# Tuning a minibinder against a Pooideae hydrolase domain

The starting design is an 85-residue minibinder with three helices and a short strand. Its target is an AB hydrolase-1 domain-containing protein from Pooideae.

Target: MAMVEQRIEHSHLAIRGLNLHVAQAGTGELGTVLFLHGFPEIWYSWRHQMLAVAAAGYRAIAPDWRGYGLSDQPPEPEAAAYSDLTEDLLALLDALSVPKLTLWQRISEPC

Starting design: PVNLGSREDMRELKRRVVEADRERGYPVVAILQYAPRGGSENRAAIEFLEEVLEEYRRAGRDPAMIERLLEIFRDVYERERRARQ

Computed backbone of the complex, before any changes:
Amino acid sequence: MAMVEQRIEHSHLAIRGLNLHVAQAGTGELGTVLFLHGFPEIWYSWRHQMLAVAAAGYRAIAPDWRGYGLSDQPPEPEAAAYSDLTEDLLALLDALSVPKLTLWQRISEPC
Amino acid sequence: PVNLGSREDMRELKRRVVEADRERGYPVVAILQYAPRGGSENRAAIEFLEEVLEEYRRAGRDPAMIERLLEIFRDVYERERRARQ
């Protein structure tokens, strides 16, 4: 595993009426790590961490939020509420066929 | 709109992402970068994961994946620090 070359791959996905950019690395045998940028950054801030987790057997996913980086702008500034961001994210993960694998599936969920 | 430069807004976004993941059963670990002053991207990721680890322990969740990610990110941090010398 340590000798596998890792590359960051890029795609754009049609998500909820916007073309959203996503960066990915790795195949995800051990799970998926989602990297979410803050201001004023974009996916690129995660490049080193993405490669490191990919080399360790995780799938790394780093989208650009609507209105940032290589993703489309929302149609109005108000269309960047919490629900807009979370719904984008869920639709993006669906489009990427991320396996349904969560800590809740491995461990009984506490209240 | 969500202010990605606000720690309060990013903590709320994290909470909503975790809640949405619970409802849909999608990936477990989301790493949000807070925008701390003077911090490096890698140090911010370590601080975030340390917070997540504490939350997992309080909730009685298995910390193993978070501990593994911390090892990886601390190793990245050390390599980056050495490369600047």
């Amino acid at each position: 595993m340590a000798m596998v070359e890792q590359r960051i791959e890029h795609s754009h996905l049609a998500i909820r009426g916007l073309n959203l950019h996503v960066a990915q690395a790795g195949t995800g045998e051990l799970g998926t790590v989602l990297f979410l940028h803050g201001f004023p950054e974009i996916w690129y801030s995660w490049r080193h961490q993405m490669l490191a987790v990919a080399a360790a057997g995780y799938r790394a996913i780093a989208p650009d939020w609507r209105g940032y980086g290589l993703s489309d702008q929302p149609p109005e500034p108000e269309a960047a509420a919490y629900s807009d961001l979370t719904e984008d994210l869920l639709a993006l993960l669906d489009a990427l066929s991320v396996p349904k694998l969560t800590l809740w599936q491995r461990i009984s969920e506490p209240c | 709109p969500v202010n990605l430069g606000s720690r309060e807004d990013m903590r709320e976004l994290k909470r909503r992402v975790v809640e949405a993941d619970r409802e849909r059963g999608y990936p477990v670990v989301a790493i949000l970068q807070y925008a701390p002053r003077g911090g490096s991207e890698n140090r911010a990721a370590i601080e975030f994961l340390e917070e997540v680890l504490e939350e997992y322990r309080r909730a009685g969740r298995d910390p193993a994946m978070i501990e593994r990610l911390l090892e990886i990110f601390r190793d990245v941090y050390e390599r980056e620090r050495r490369a600047r010398q």

The binder's opening loop and first helix lie against target Phe39, Trp65, Tyr82 and Leu90. Its other helices meet target Trp46, Gln49 and Tyr58. All structures and effects here come from computation, not measurement.

Each design modifies the parent sequence, the best so far. Changed residues are the binder's, and the residues they touch are the target's.

## Design 1

Strand residues Leu32 and Gln33, which graze Leu36 and Trp46, become Tyr and Ser. Arg79, without steady contact, becomes Ile. Were the binder to adopt these changes, predicted binding would stay about the same, so the parent stands. Tyr32 packs against Leu36 and Ser33 hydrogen-bonds to its backbone, but binder Arg68 leaves Tyr58, possibly offsetting the gains.

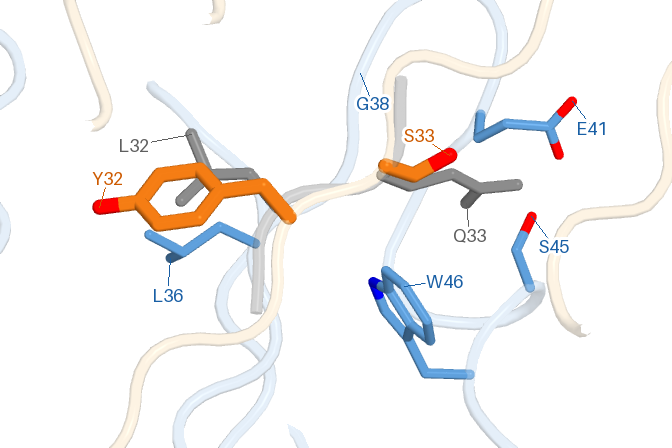
Gln33 to Ser and Leu32 to Tyr near target Leu36 and Trp46, with old side chains gray, new ones orange and target residues blue. The close-ups each come from a single predicted structure, whose polar contacts are dashed; the description keeps to bonds found in a majority of the models.

## Design 2

Pro27, in a loop brushing Leu101, becomes Asn. Leu32, grazing Leu36, becomes Met, and Glu55, without steady contact, becomes Asp. For this variant, predicted binding improves greatly, and it becomes the parent.

The pose shifts: Asn27 makes a backbone hydrogen bond with Pro99, Met32 meets Leu36, and Asp55 reaches Pro110. Binder Val29 also pairs with Thr32. Replacing proline frees a backbone NH and may help the strand settle, though no change is tested alone.

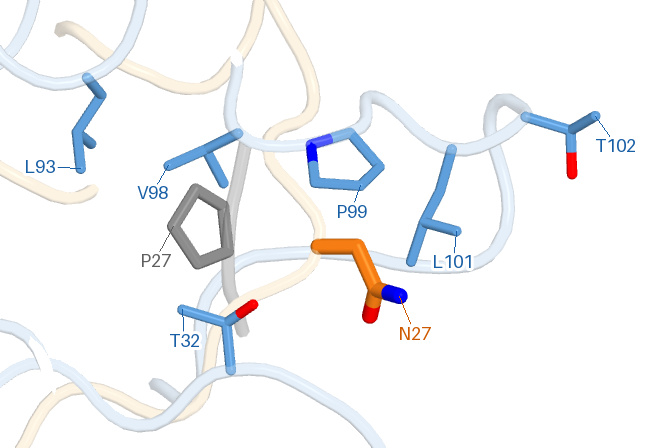
Pro27 to Asn near target Pro99 and Leu101.

## Design 3

Arg16, resting on Tyr82 from the first helix, becomes His, and Phe48, without steady contact, becomes Leu. Against the parent sequence, the pair likely loses on binding. His16 still touches Tyr82, while binder Gln33 leaves target Glu41. The contacts offer little explanation.

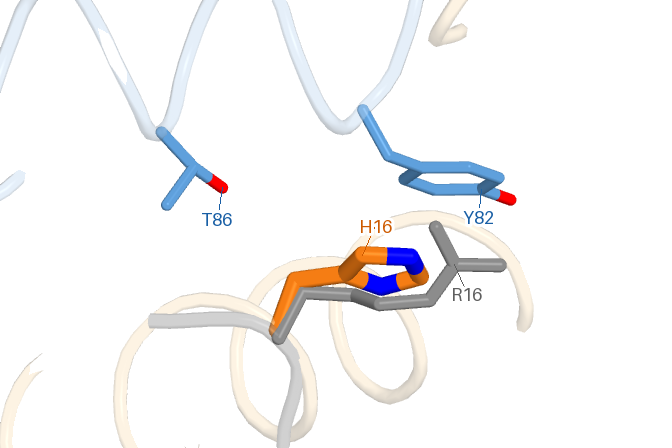
Arg16 to His near target Tyr82 and Thr86.

## Design 4

Val2, nestled against Ala81, Tyr82 and Leu85, becomes Ile. Asp9, grazing Tyr82, becomes Ser, and loop residue Gly25, backbone-bonded to Leu101, becomes Ala. This variant loses heavily to the parent on predicted affinity. Ile2 gives up Ala81, and binder Pro1 leaves Ala80. Ala25 keeps its bond but may strain a loop suited to glycine.

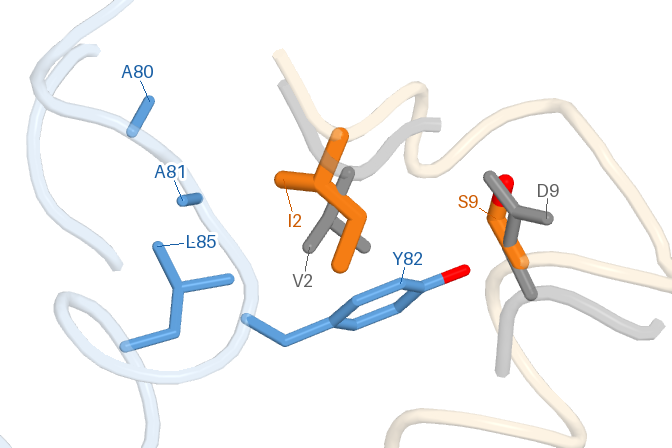
Val2 to Ile and Asp9 to Ser near target Ala81 and Tyr82.

## Design 5

Loop residue Leu4, packed among Gly38, Phe39, Trp65 and Tyr68, becomes Phe. Arg61, brushing Glu109, becomes Asp, and Arg68, brushing Tyr58, becomes Trp. Predicted binding after these changes is far weaker, with no reliable placement of the binder. Phenylalanine may overfill the pocket, but either other change could be responsible.

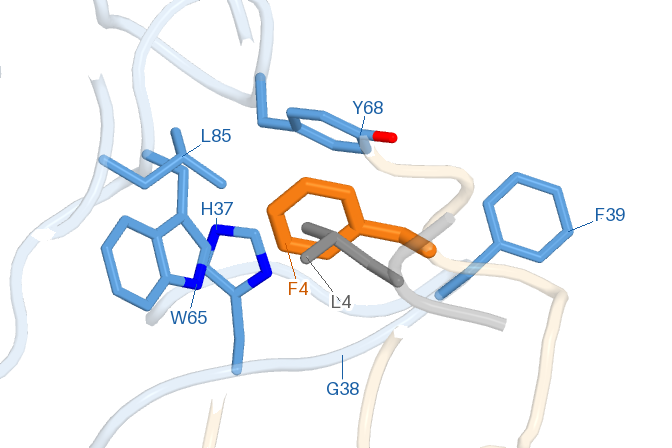
Leu4 to Phe near target Phe39, Trp65 and Tyr68.

## Design 6

Val29, whose strand backbone bonds to Thr32 and Leu34, becomes Pro, as does Glu80, a third-helix residue touching His48. The modelled interaction loses much of the parent's strength. The Thr32 bond and His48 contact disappear. Proline lacks a backbone NH, so it probably disturbs both strand pairing and helix.

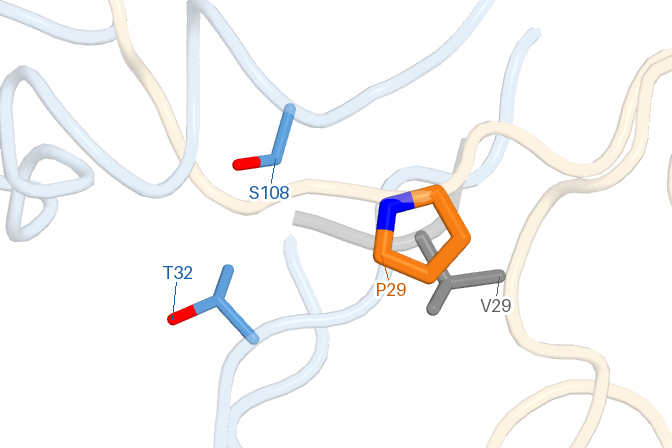
Val29 to Pro near target Thr32.

## Design 7

Val2, touching Ala81, Tyr82 and Leu85, becomes Ala. Tyr26, a loop residue covering Leu90 and Leu93 and hydrogen-bonding to Asp94, becomes Lys. Val28, on Thr32 and Ile107, becomes Thr. Were the binder to take these on, a large loss of binding would be expected.

The pose moves, Ala2 loses Ala81 and Leu85, and Thr28 meets Leu101. Lys26 finds no steady partner, suggesting that a flexible, charged chain replaces the ring poorly.

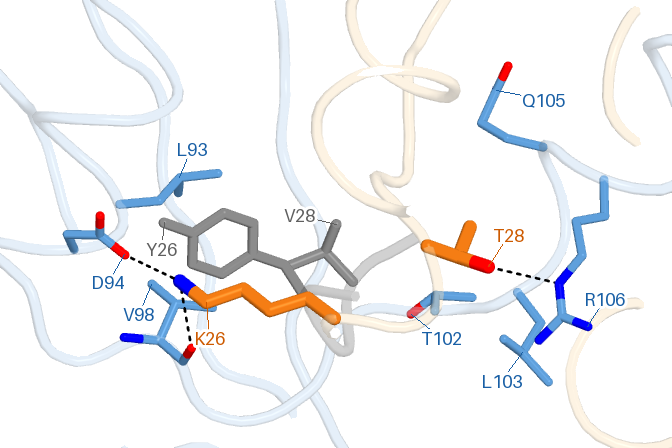
Tyr26 to Lys and Val28 to Thr near target Leu93, Asp94 and Val98.

## Design 8

Ala20, facing Leu90 from the first helix, becomes Leu, and Met65, facing Tyr58 from the third, becomes His. For this variant, binding probably deteriorates. Leu20 adds Thr86 and His65 hydrogen-bonds to Tyr58, yet binder Asn27 and Glu80 lose their packing. The new contacts may come at the expense of fit elsewhere.

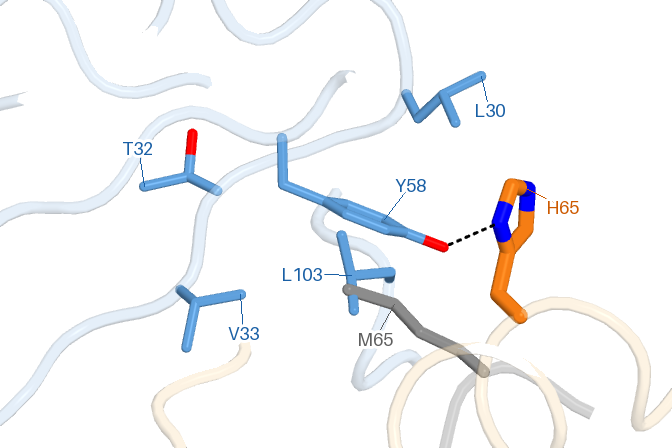
Met65 to His near target Tyr58 and Leu103.

## Design 9

Three helix residues change: Val17, on Leu89, to Ala; Ala45, on Trp46, to Gln; and Phe73, on Phe35, Gln49 and Val53, to Tyr. Against the parent, these likely lose badly on binding. Ala17 hardly reaches Leu89, and Gln45 keeps Trp46. Tyr73 trades Phe35 and Val53 for Trp46, perhaps because its hydroxyl suits that nonpolar patch poorly.

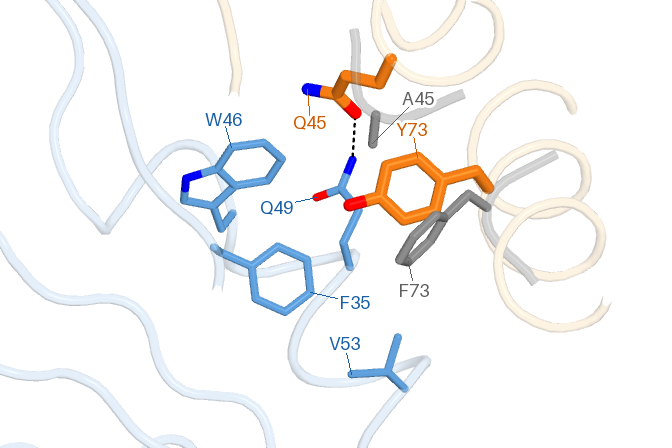
Phe73 to Tyr and Ala45 to Gln near target Phe35, Trp46 and Val53.

## Design 10

Arg22, in the first helix and hydrogen-bonded to Arg106, becomes Leu. Val76, in the third and skimming His48 and Ala52, becomes Arg. This variant wins on predicted affinity and becomes the parent.

Leu22 has no steady contact, while Arg76 packs against Ala52, and binder Val17 gains Leu36. Arginine's reach may help, as may removing a positive charge near target Arg106.

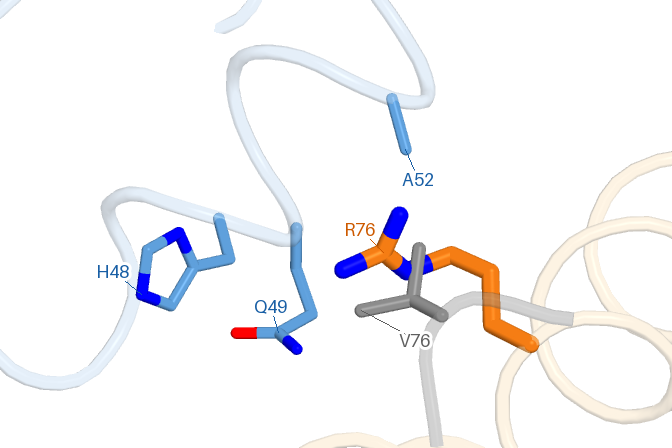
Val76 to Arg near target His48 and Ala52.

## Design 11

Along the first helix and following loop, Glu12, on Tyr82, becomes Asp; Arg24, on Leu90, becomes Ala; and Gly25, bonded to Leu101, becomes Leu. Computed binding is much weaker, and no dependable pose emerges. Shorter side chains could thin the packing, and the loop may again miss its glycine.

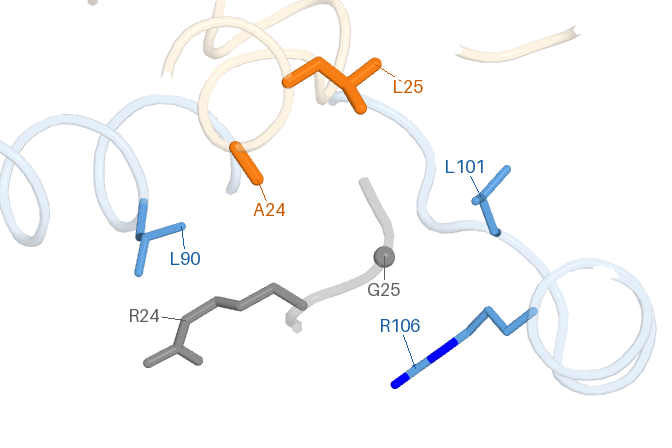
Arg24 to Ala and Gly25 to Leu, overlaid on the parent's pose, near target Leu90 and Leu101.

## Design 12

Asn27, touching Pro99 and Leu101, becomes Asp, and Arg68, on Tyr58, becomes Leu. The predicted interaction falls far below the parent's in strength. The binder shifts, with Leu68 adding Ala56 and Asp27 moving its backbone bond from Pro99 to Lys100. The new negative charge may draw the loop toward that lysine.

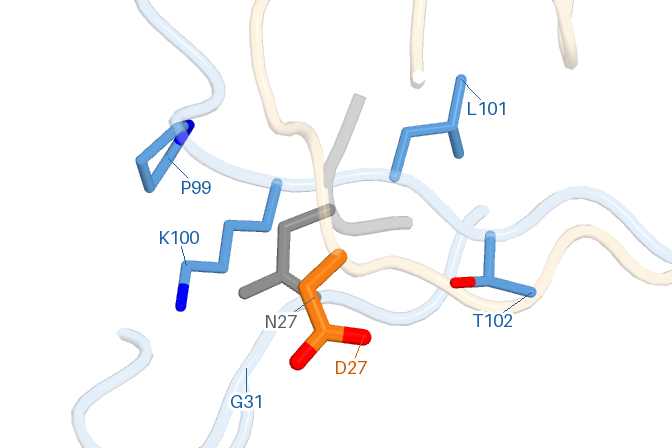
Asn27 to Asp near target Pro99, Lys100 and Leu101.

## Design 13

Gly5, grazing Phe39, becomes Ala. Binder Glu41, on Ser45 and Trp46 from the second helix, becomes Arg, and Arg68, on Tyr58, becomes His. With these changes, expected binding would be about the same, so the parent stays. Ala5 packs against Phe39, Arg41 forms a salt bridge with target Glu41, and His68 hydrogen-bonds to Tyr58. Losing binder Gln33's backbone bond to Leu36 may cancel these gains.

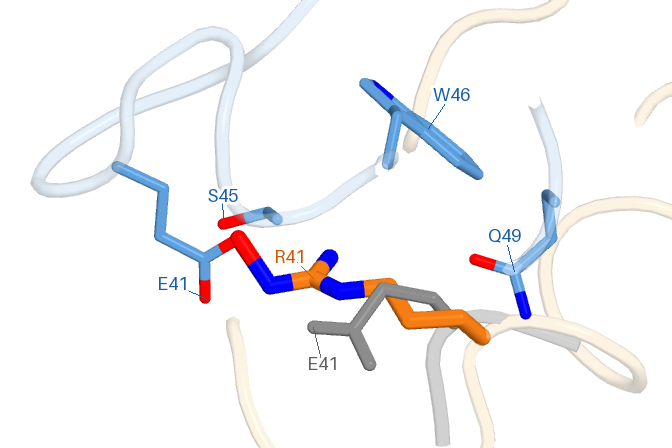
Binder Glu41 to Arg near target Glu41, Ser45 and Trp46.

## Design 14

Tyr26, against Leu90, Leu93, Asp94 and Lys100, becomes Ser, and Met65, against Gly31 and Tyr58, becomes Ala. For this variant, predicted binding deteriorates sharply. Both small residues only graze the target, the pose shifts, and the binder's strand loses contacts with Val33 and Leu34. The larger side chains plausibly hold that strand in place.

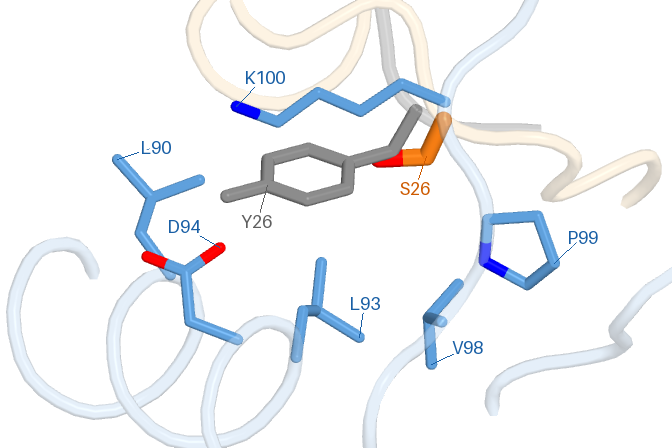
Tyr26 to Ser near target Leu90, Leu93 and Asp94.

## Design 15

In the first helix, Leu13, against Trp65, Tyr82 and Leu85, becomes Val, and Glu23, without steady contact, becomes Gly. The pair likely ties with the parent on binding and is not kept. Val13 loses Leu85 but retains both aromatic partners, which may be enough.

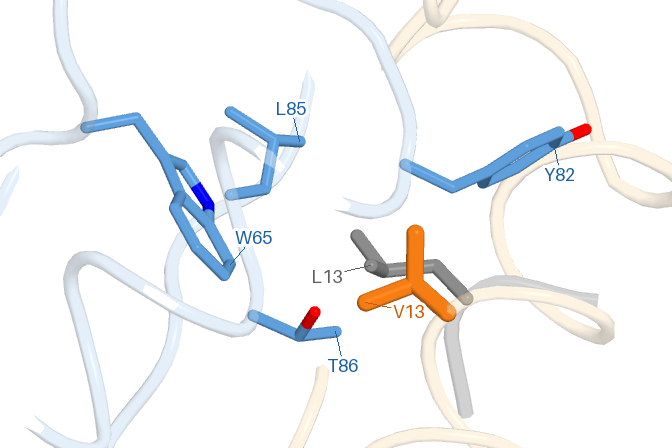
Leu13 to Val near target Trp65, Tyr82 and Leu85.

## Design 16

In the third helix, Phe73, against Phe35, Gln49 and Val53, becomes Met, and Arg76, on Ala52, becomes His. This variant loses to the parent on predicted affinity. His76 keeps Ala52, but Met73 retains only Gln49. Like tyrosine, methionine seems to fill this patch less well than phenylalanine.

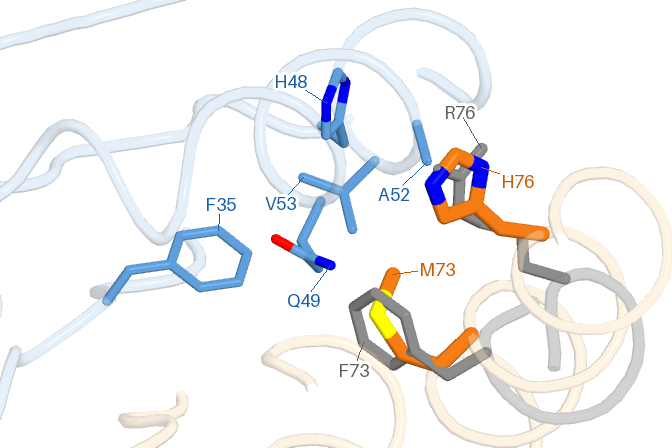
Phe73 to Met and Arg76 to His near target Phe35, Ala52 and Val53.

## What the predictions favor

Design 10 is the best overall, with a confidently modelled interface and far better predicted binding than the start. It carries Arg22 to Leu, Pro27 to Asn, Leu32 to Met, Glu55 to Asp and Val76 to Arg.

Final design: PVNLGSREDMRELKRRVVEADLERGYNVVAIMQYAPRGGSENRAAIEFLEEVLEDYRRAGRDPAMIERLLEIFRDRYERERRARQ

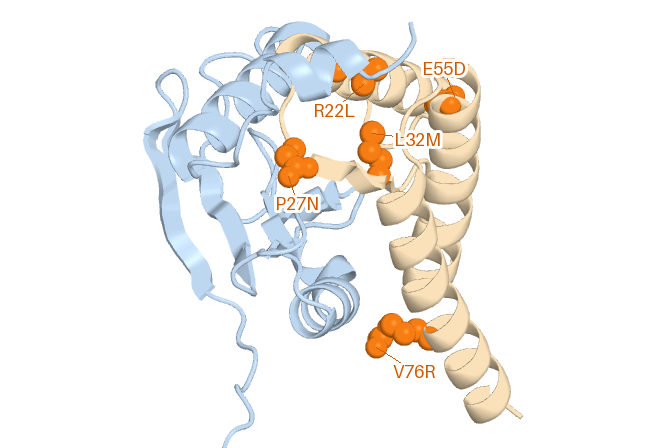
The whole final complex, with the target pale blue, the binder pale orange and side chains that differ from the start as orange spheres.

Because changes come in groups, individual preferences remain inferences. The predictions favor a binder strand paired with target Thr32, Leu34 and Leu36, entered through flexible Gly25 and neutral Asn27. Nonpolar and aromatic side chains surround it: Val2 and Leu4 near target Tyr82 and Trp65, Tyr26 over target Leu90 and Leu93, Met65 on target Tyr58, and Phe73 against target Phe35 and Val53. Binder position 13 tolerates Leu or Val, and long Arg76 reaches target Ala52.

They disfavor proline in the strand, replacing Gly25, resizing Val2 or Leu4, and giving up Tyr26 or Phe73. Added polar contacts appear to offer little when backbone pairing or packing is lost.